The target is an SCP2 domain-containing protein from Anaerolinea: MQVQSEKFWRVEEIMQEPEKNQITQILLQAFQPEKAGGIKAVIQVELSGMNGGNYYLRIENGHLEGGEGRVEKPHLTLVSDMQTLMDILQKKSDPMNAFFQGRLQVKGDMGLAMKLIQVFKNPWS

The starting binder is a nanobody: QVQLQESGGGLVQAGGSLRLSCAASGRTSSNPVRGWFRQAPGTEREFVAAIHSLDEITYYADSVKGRFTISIDKAKNTVYLQMNSLKPEDTAVYYCAATGPISDGDYKAYWGQGTQVTVSS

Modelled complex:
Amino acid sequence: MQVQSEKFWRVEEIMQEPEKNQITQILLQAFQPEKAGGIKAVIQVELSGMNGGNYYLRIENGHLEGGEGRVEKPHLTLVSDMQTLMDILQKKSDPMNAFFQGRLQVKGDMGLAMKLIQVFKNPWS
Amino acid sequence: QVQLQESGGGLVQAGGSLRLSCAASGRTSSNPVRGWFRQAPGTEREFVAAIHSLDEITYYADSVKGRFTISIDKAKNTVYLQMNSLKPEDTAVYYCAATGPISDGDYKAYWGQGTQVTVSS
């Protein structure tokens, strides 16, 4: 039985043919448990274009779980291309800029979406 | 479907204050996020502040945090931007923005026409 070690992904590696769960690992590394208090939610992330995919996040009690796939009734769905997600995580693009410019779609609980902005930091800094 | 009208811009000395207003009319029943953006000549439009209309959670750009305050008067369907300790770098056309639904819980941005703020040194 092979135990997978945690990998630290560079942005260039993500933009290629990603391995399974690397988006989830990046989001886990970005996650700030101390800022997620009071959040209990399931978030669907849909990344369009080449090397995209569907990912889910579950936040509860300051913990983040995630994986590949779709969930039936997410509280929030975030839709963007991979570059927009990476730009937001790297703090190269403000998520409010991305949303109002149409590069990030938000479906569902907009209040939750605004709370999430401060829950994730730049995972490469 | 929603129309946004900014007011309150003008000329002010550095260190001064202004309050911008953004009145919404037309189809206003589902605008969960209201915000302010600004654009200086030769730059891209940049985010300034946002407020969730129901629970009033706010979010600010780092460059204005502590100096600007966004608020909403739900009865008047009007959003305000209180700008204190103004600097020449705050000179820009300020645009208000609102989200409105398009389908299936999806949203799009609506923009006002803009109001000029000029901060002289």

The site is a mostly helical stretch of the target, with the hydrophobic M96, F99, F100, M110, M114 and I117 among polar residues such as D94, N97 and K115. The nanobody reaches it with all three CDR loops and the framework residues F37, F47 and W111. Numbering runs sequentially along each chain, not by an antibody scheme.

All structures and binding effects here are computed rather than measured. Each mutant is compared with its parent, the best design up to that point.

## Position 51

Changing I to W at position 51 in CDR2 is predicted to impair binding. Both side chains only graze the target's M114, so the large ring adds nothing there. Meanwhile the binder's P32, A50 and Y59 lose packing against the target's M110, M96 and D94, respectively, suggesting that the bulk disturbs the surrounding fit.

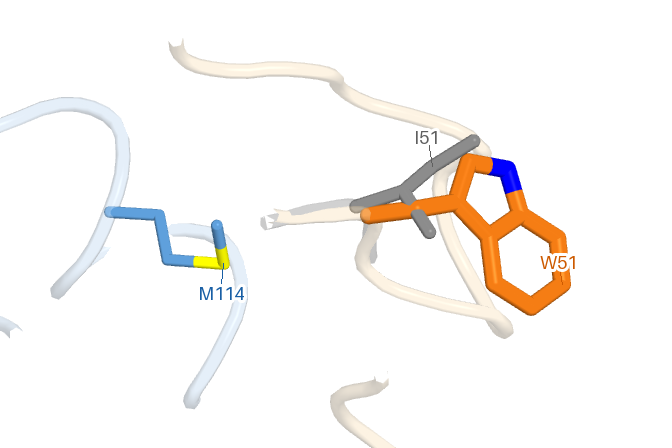
I51W beside target M114, with the old side chain in gray, the new one in orange and target residues in blue. The close-ups each come from a single predicted structure, whose polar contacts are dashed; the discussion ignores those that don't recur across predictions.

## Position 50

The predicted effect of A to F at position 50 is strongly unfavorable. Alanine rests against the target's M96. Phenylalanine keeps that contact and reaches the target's F100, but the binder's V33 loses its own hold on F100. The ring may be crowding a space that is already filled.

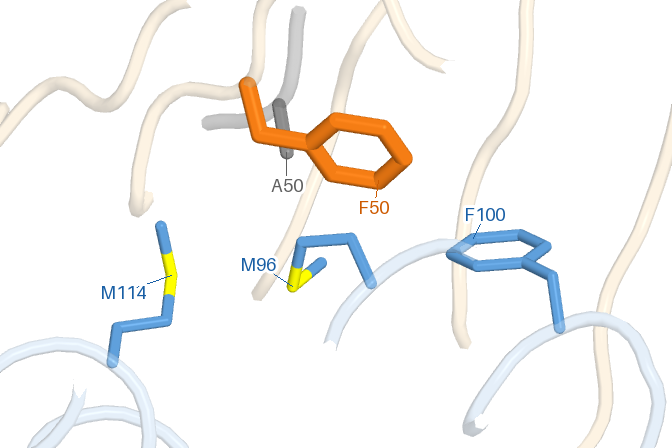
A50F with target M96, F100 and M114.

## Position 59

With Y to M at position 59, the modelled binding is weaker than the parent's. This CDR2 tyrosine hydrogen-bonds to the target's D94 and lies against D94, M96 and I117. Methionine keeps the two hydrophobic partners but has no hydroxyl to offer the aspartate. The binder's A50 also loses touch with target M96.

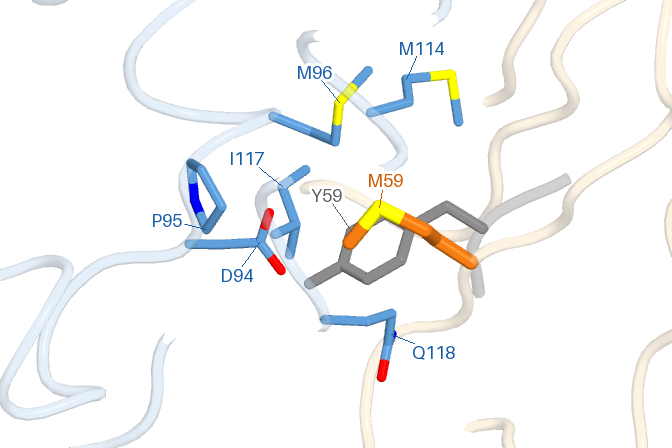
Y59M with target D94, M96 and I117.

## Positions 59, 105 and 107

Together, Y to F at position 59, G to E at 105 and Y to L at 107 are predicted to disfavor the complex. Binder F59 loses the target's D94, and E105 gives up glycine's faint contacts. Binder L107 meets the target's Q105 instead of F99 and M110. The backbone hydrogen bond from binder F47 to target N97 also goes. No single substitution can be blamed.

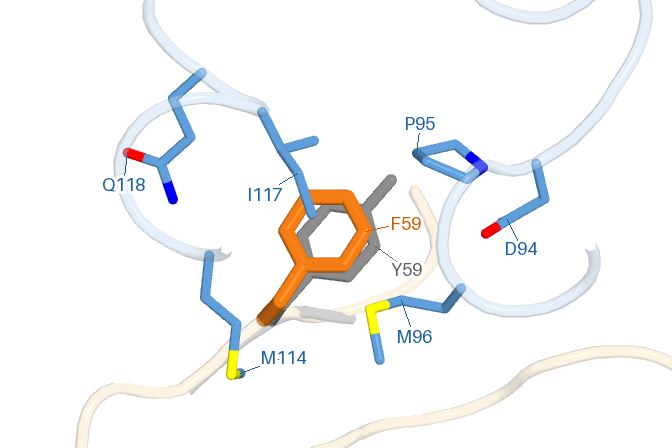
Y59F, one of this mutant's substitutions, with target D94, M96 and I117.

## Position 107

Changing Y to V at position 107 in CDR3 is predicted to improve binding. Tyrosine sits against the target's F99 and M110, whereas valine makes no lasting contact. Binder I57 gains the target's G111, but P32, V33 and D106 each lose a contact. The contacts don't explain the improvement, though a smaller residue may let the loop settle differently. This mutant becomes the parent.

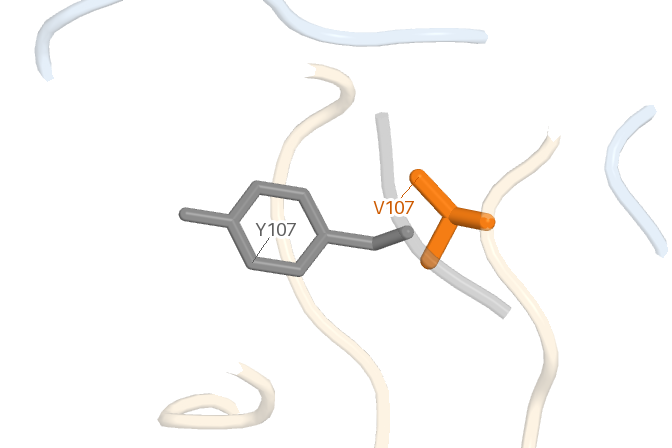
Y107V, with the old binder laid onto the new pose and no target residue close enough to draw.

## Position 58

The computed effect of T to S at position 58 is unfavorable. Threonine brushes the target's M114 and Q118, while the serine mutant gains a backbone hydrogen bond to Q118. That doesn't account for the decline. Perhaps threonine's branched side chain helps hold CDR2 in shape.

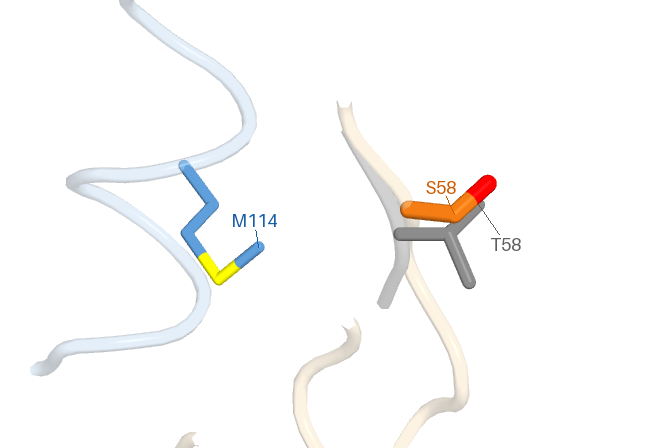
T58S beside target M114.

## Positions 57, 59 and 102

With I to L at position 57, Y to F at 59 and I to L at 102, predicted binding is far weaker than the parent's. The pose shifts. Binder L57 keeps the target's K115 but loses G111, and F59 loses D94 and M96. Binder L102 gives up both the packing against target Q105 and a backbone hydrogen bond with V106. A new salt bridge from binder D106 to target K107 apparently cannot compensate.

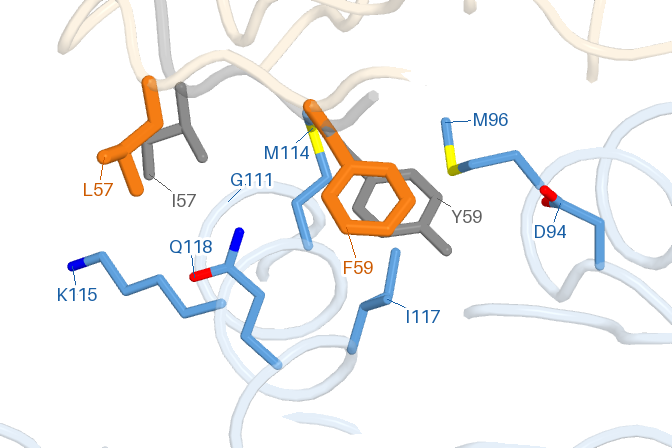
I57L and Y59F with target D94, M96, G111, K115 and I117.

## Position 101

Relative to the parent, P to F at position 101 is expected to disfavor the complex. Proline lightly touches the target's F99, V106 and G108, while phenylalanine settles against G108. CDR3 gains contacts nearby, but binder V33, A50 and H52 lose the target's F100, M96 and M110, respectively. Removing the rigid proline may reshape the loop at the expense of that hydrophobic patch.

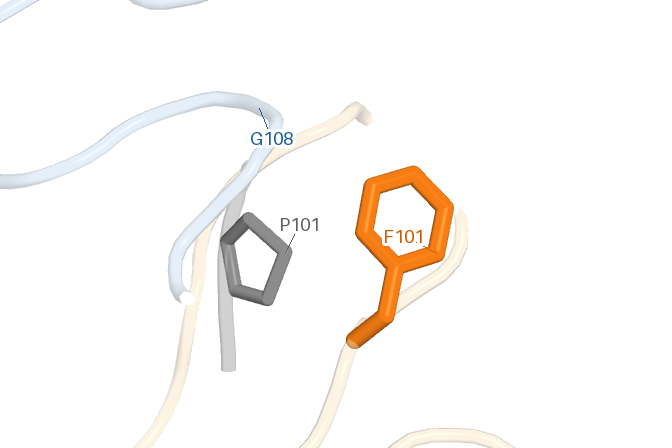
P101F near target G108, with the old binder laid onto the new pose.

## Position 52

Changing H to M at position 52 is expected to impair binding. Histidine lies against the target's M110 and G111, and methionine trades M110 for M114. Despite some gains elsewhere, binder V33, A50 and I57 lose target F100, M96 and G111, respectively. A flat ring may suit the helix surface around this glycine better than a flexible chain does.

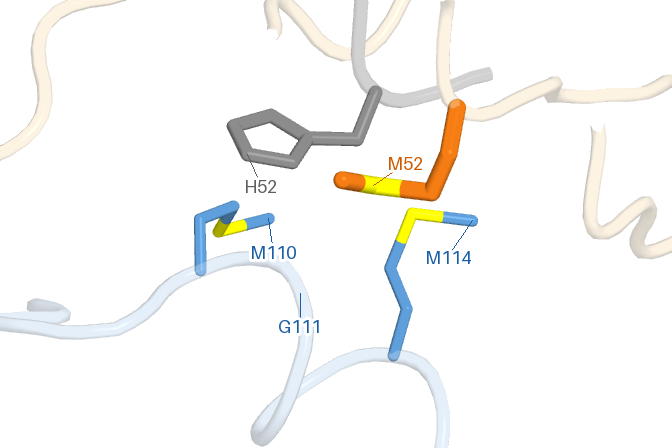
H52M with target M110, G111 and M114.

## Positions 50, 52 and 98

The predicted effect of A to G at position 50, H to R at 52 and A to G at 98 is strongly unfavorable. Binder G50 has no side chain to reach the target's M96. Binder R52 hydrogen-bonds to the backbone of target G111 but loses histidine's packing, while position 98 still only grazes F100. Binder I57 also loses its contacts, and Y59 its bond to D94. The damage is spread across CDR2 and can't be assigned to one substitution.

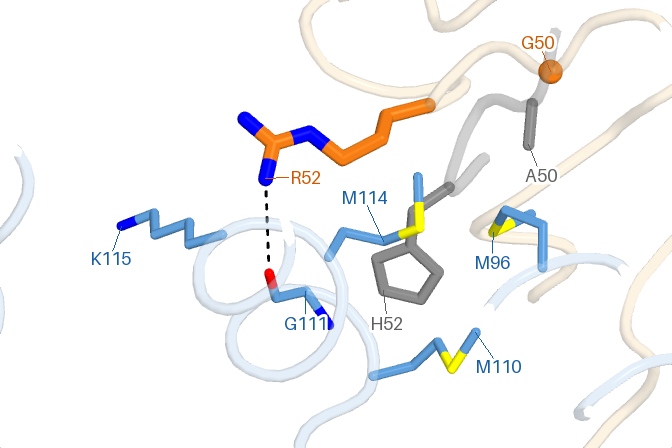
A50G and H52R with target M96, M110, G111 and M114.

## Position 59

With Y to W at position 59, modelled binding is much weaker than the parent's. Tryptophan keeps the hydrogen bond to the target's D94 and the packing against M96, I117 and Q118, so the contacts don't explain the drop. The larger ring may reach the same partners with poorer geometry.

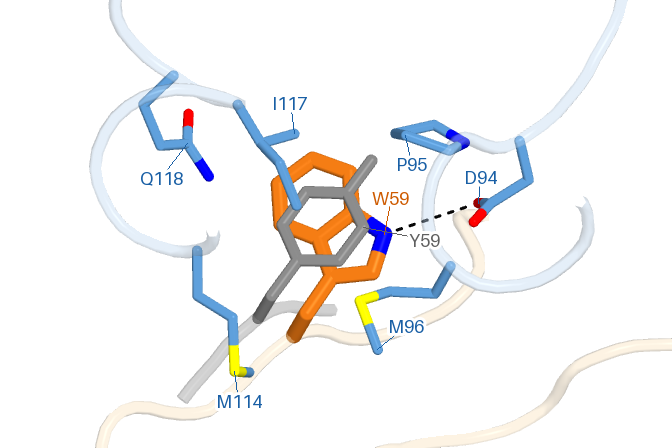
Y59W with target D94, M96, I117 and Q118.

## Position 57

Changing I to F at position 57 seems to leave predicted binding about the same. Both residues lie against the target's K115, and the ring exchanges G111 for M114. Gains elsewhere, including a salt bridge from binder D55 to target K115, may offset lost contacts with the target's M96, F100 and M110. The parent keeps its isoleucine.

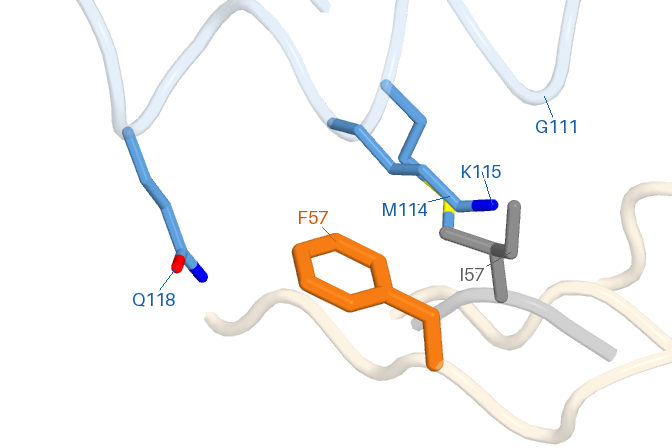
I57F with target G111, M114 and K115.

## Position 59

On its own, Y to F at position 59 is predicted to impair binding severely. The ring still meets the target's M96, I117 and Q118, but removing the hydroxyl removes the hydrogen bond to D94. Binder A50 also loses target M96. Taken with the methionine and tryptophan mutants, this suggests the site needs both a hydrogen-bond donor and tyrosine's shape.

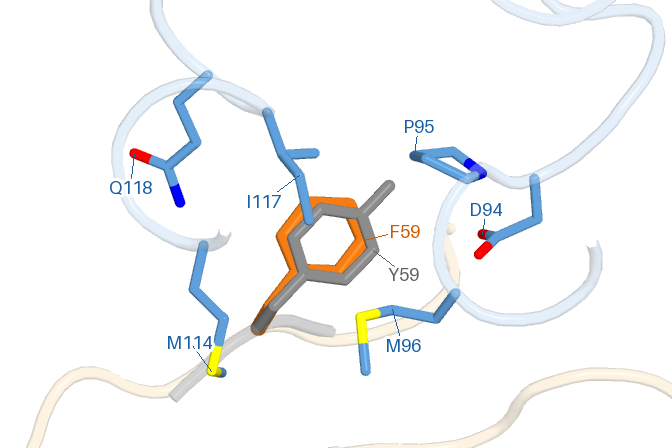
Y59F with target D94, M96, I117 and Q118.

## Positions 99, 101 and 104

The computed effect of T to A at position 99, P to R at 101 and D to G at 104 is unfavorable. Binder A99 keeps threonine's contacts with the target's F99 and F100. Binder R101 now lies against the target's K107, which G104 also brushes. Pairing two positive side chains could be costly, as could loosening CDR3, but this mutant doesn't separate those effects.

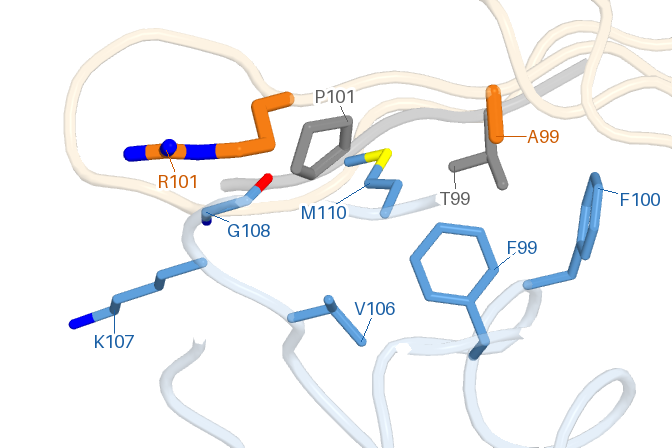
T99A and P101R with target F99, F100 and K107.

## Positions 31, 52 and 109

With N to D at position 31, H to Y at 52 and A to F at 109, predicted binding is stronger than the parent's. Position 31 stays clear of the target. Binder Y52 keeps the target's M110 and G111 and adds M114, while F109 extends alanine's contact with target F100 to F99 as well. Both rings plausibly cover more hydrophobic surface, though neither can take the credit alone. All three substitutions carry into the new parent.

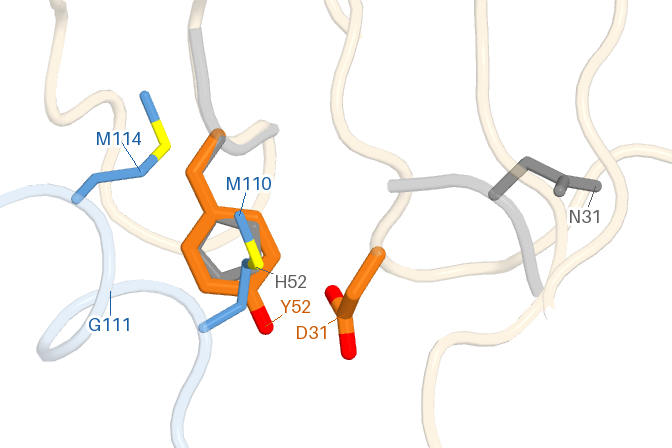
H52Y and N31D with target M110, G111 and M114.

## Positions 33, 97 and 109

Together, V to P at position 33, A to G at 97 and F to L at 109 are predicted to strongly disfavor the complex. Binder P33 keeps the target's M110 but trades F100 for M114, and G97 loses F100 too. Binder L109 still reaches target F99 and F100. Thinner packing around F100 is a plausible cause, alongside contacts lost by binder F37, A50 and I57.

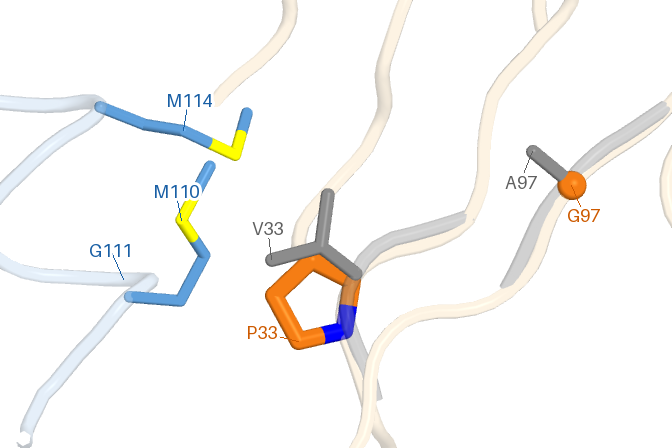
V33P and A97G near target M110, G111 and M114, with the old binder laid onto the new pose.

## Position 55

Changing D to E at position 55 is expected to make little difference to binding. Aspartate just skims the target's G111. The longer glutamate brings its negative charge near the target's D109, with no evident penalty, perhaps because it can move in solvent. The parent is unchanged.

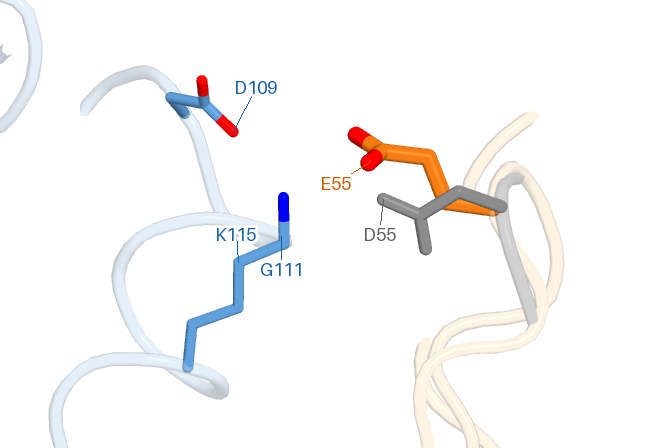
D55E with target D109, G111 and K115.

## Position 109

The predicted effect of F to M at position 109 is unfavorable. Both side chains contact the target's F99 and F100, but in the mutant binder I102 loses target M110. A rigid aromatic ring may fit the two phenylalanines, and support CDR3, better than a flexible chain does.

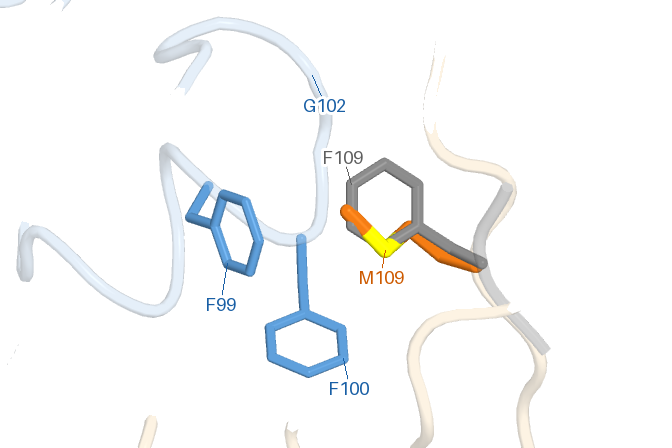
F109M with target F99, F100 and G102.

## What this target wants

The best design carries N31D, H52Y, Y107V and A109F. It is predicted to bind far better than the start, with a confidently modelled interface.

Its sequence is: QVQLQESGGGLVQAGGSLRLSCAASGRTSSDPVRGWFRQAPGTEREFVAAIYSLDEITYYADSVKGRFTISIDKAKNTVYLQMNSLKPEDTAVYYCAATGPISDGDVKFYWGQGTQVTVSS

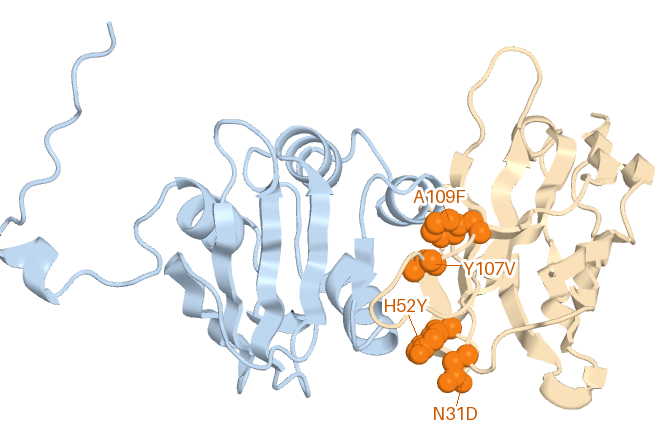
The final complex, with the target in pale blue, the binder in pale orange and the changed side chains as orange spheres.

The predictions favor close, mostly hydrophobic packing around the target's F100, supplied by binder V33, F37, A97, T99, F109 and W111. At 109, phenylalanine does better than methionine. Binder F47 lies against target D94 and M96 and makes a backbone hydrogen bond to N97, though the framework residues were never varied.

In CDR2, the models most clearly favor tyrosine at 59, bonded to target D94 and resting against M96 and I117. They also prefer alanine at 50 and a ring at 52, with tyrosine there spanning target M110, G111 and M114. Position 57 tolerates isoleucine or phenylalanine, and 55 either acidic residue. In CDR3, valine beats tyrosine at 107 even without a steady contact.

The predictions argue against large rings at 50 and 51, serine at 58 and replacing the proline at 101. Mutants that put glycine at 50 or 97 also fare badly, though only in combination with other substitutions. A new contact or hydrogen bond is not enough in these models: several mutants gain one and still lose predicted affinity.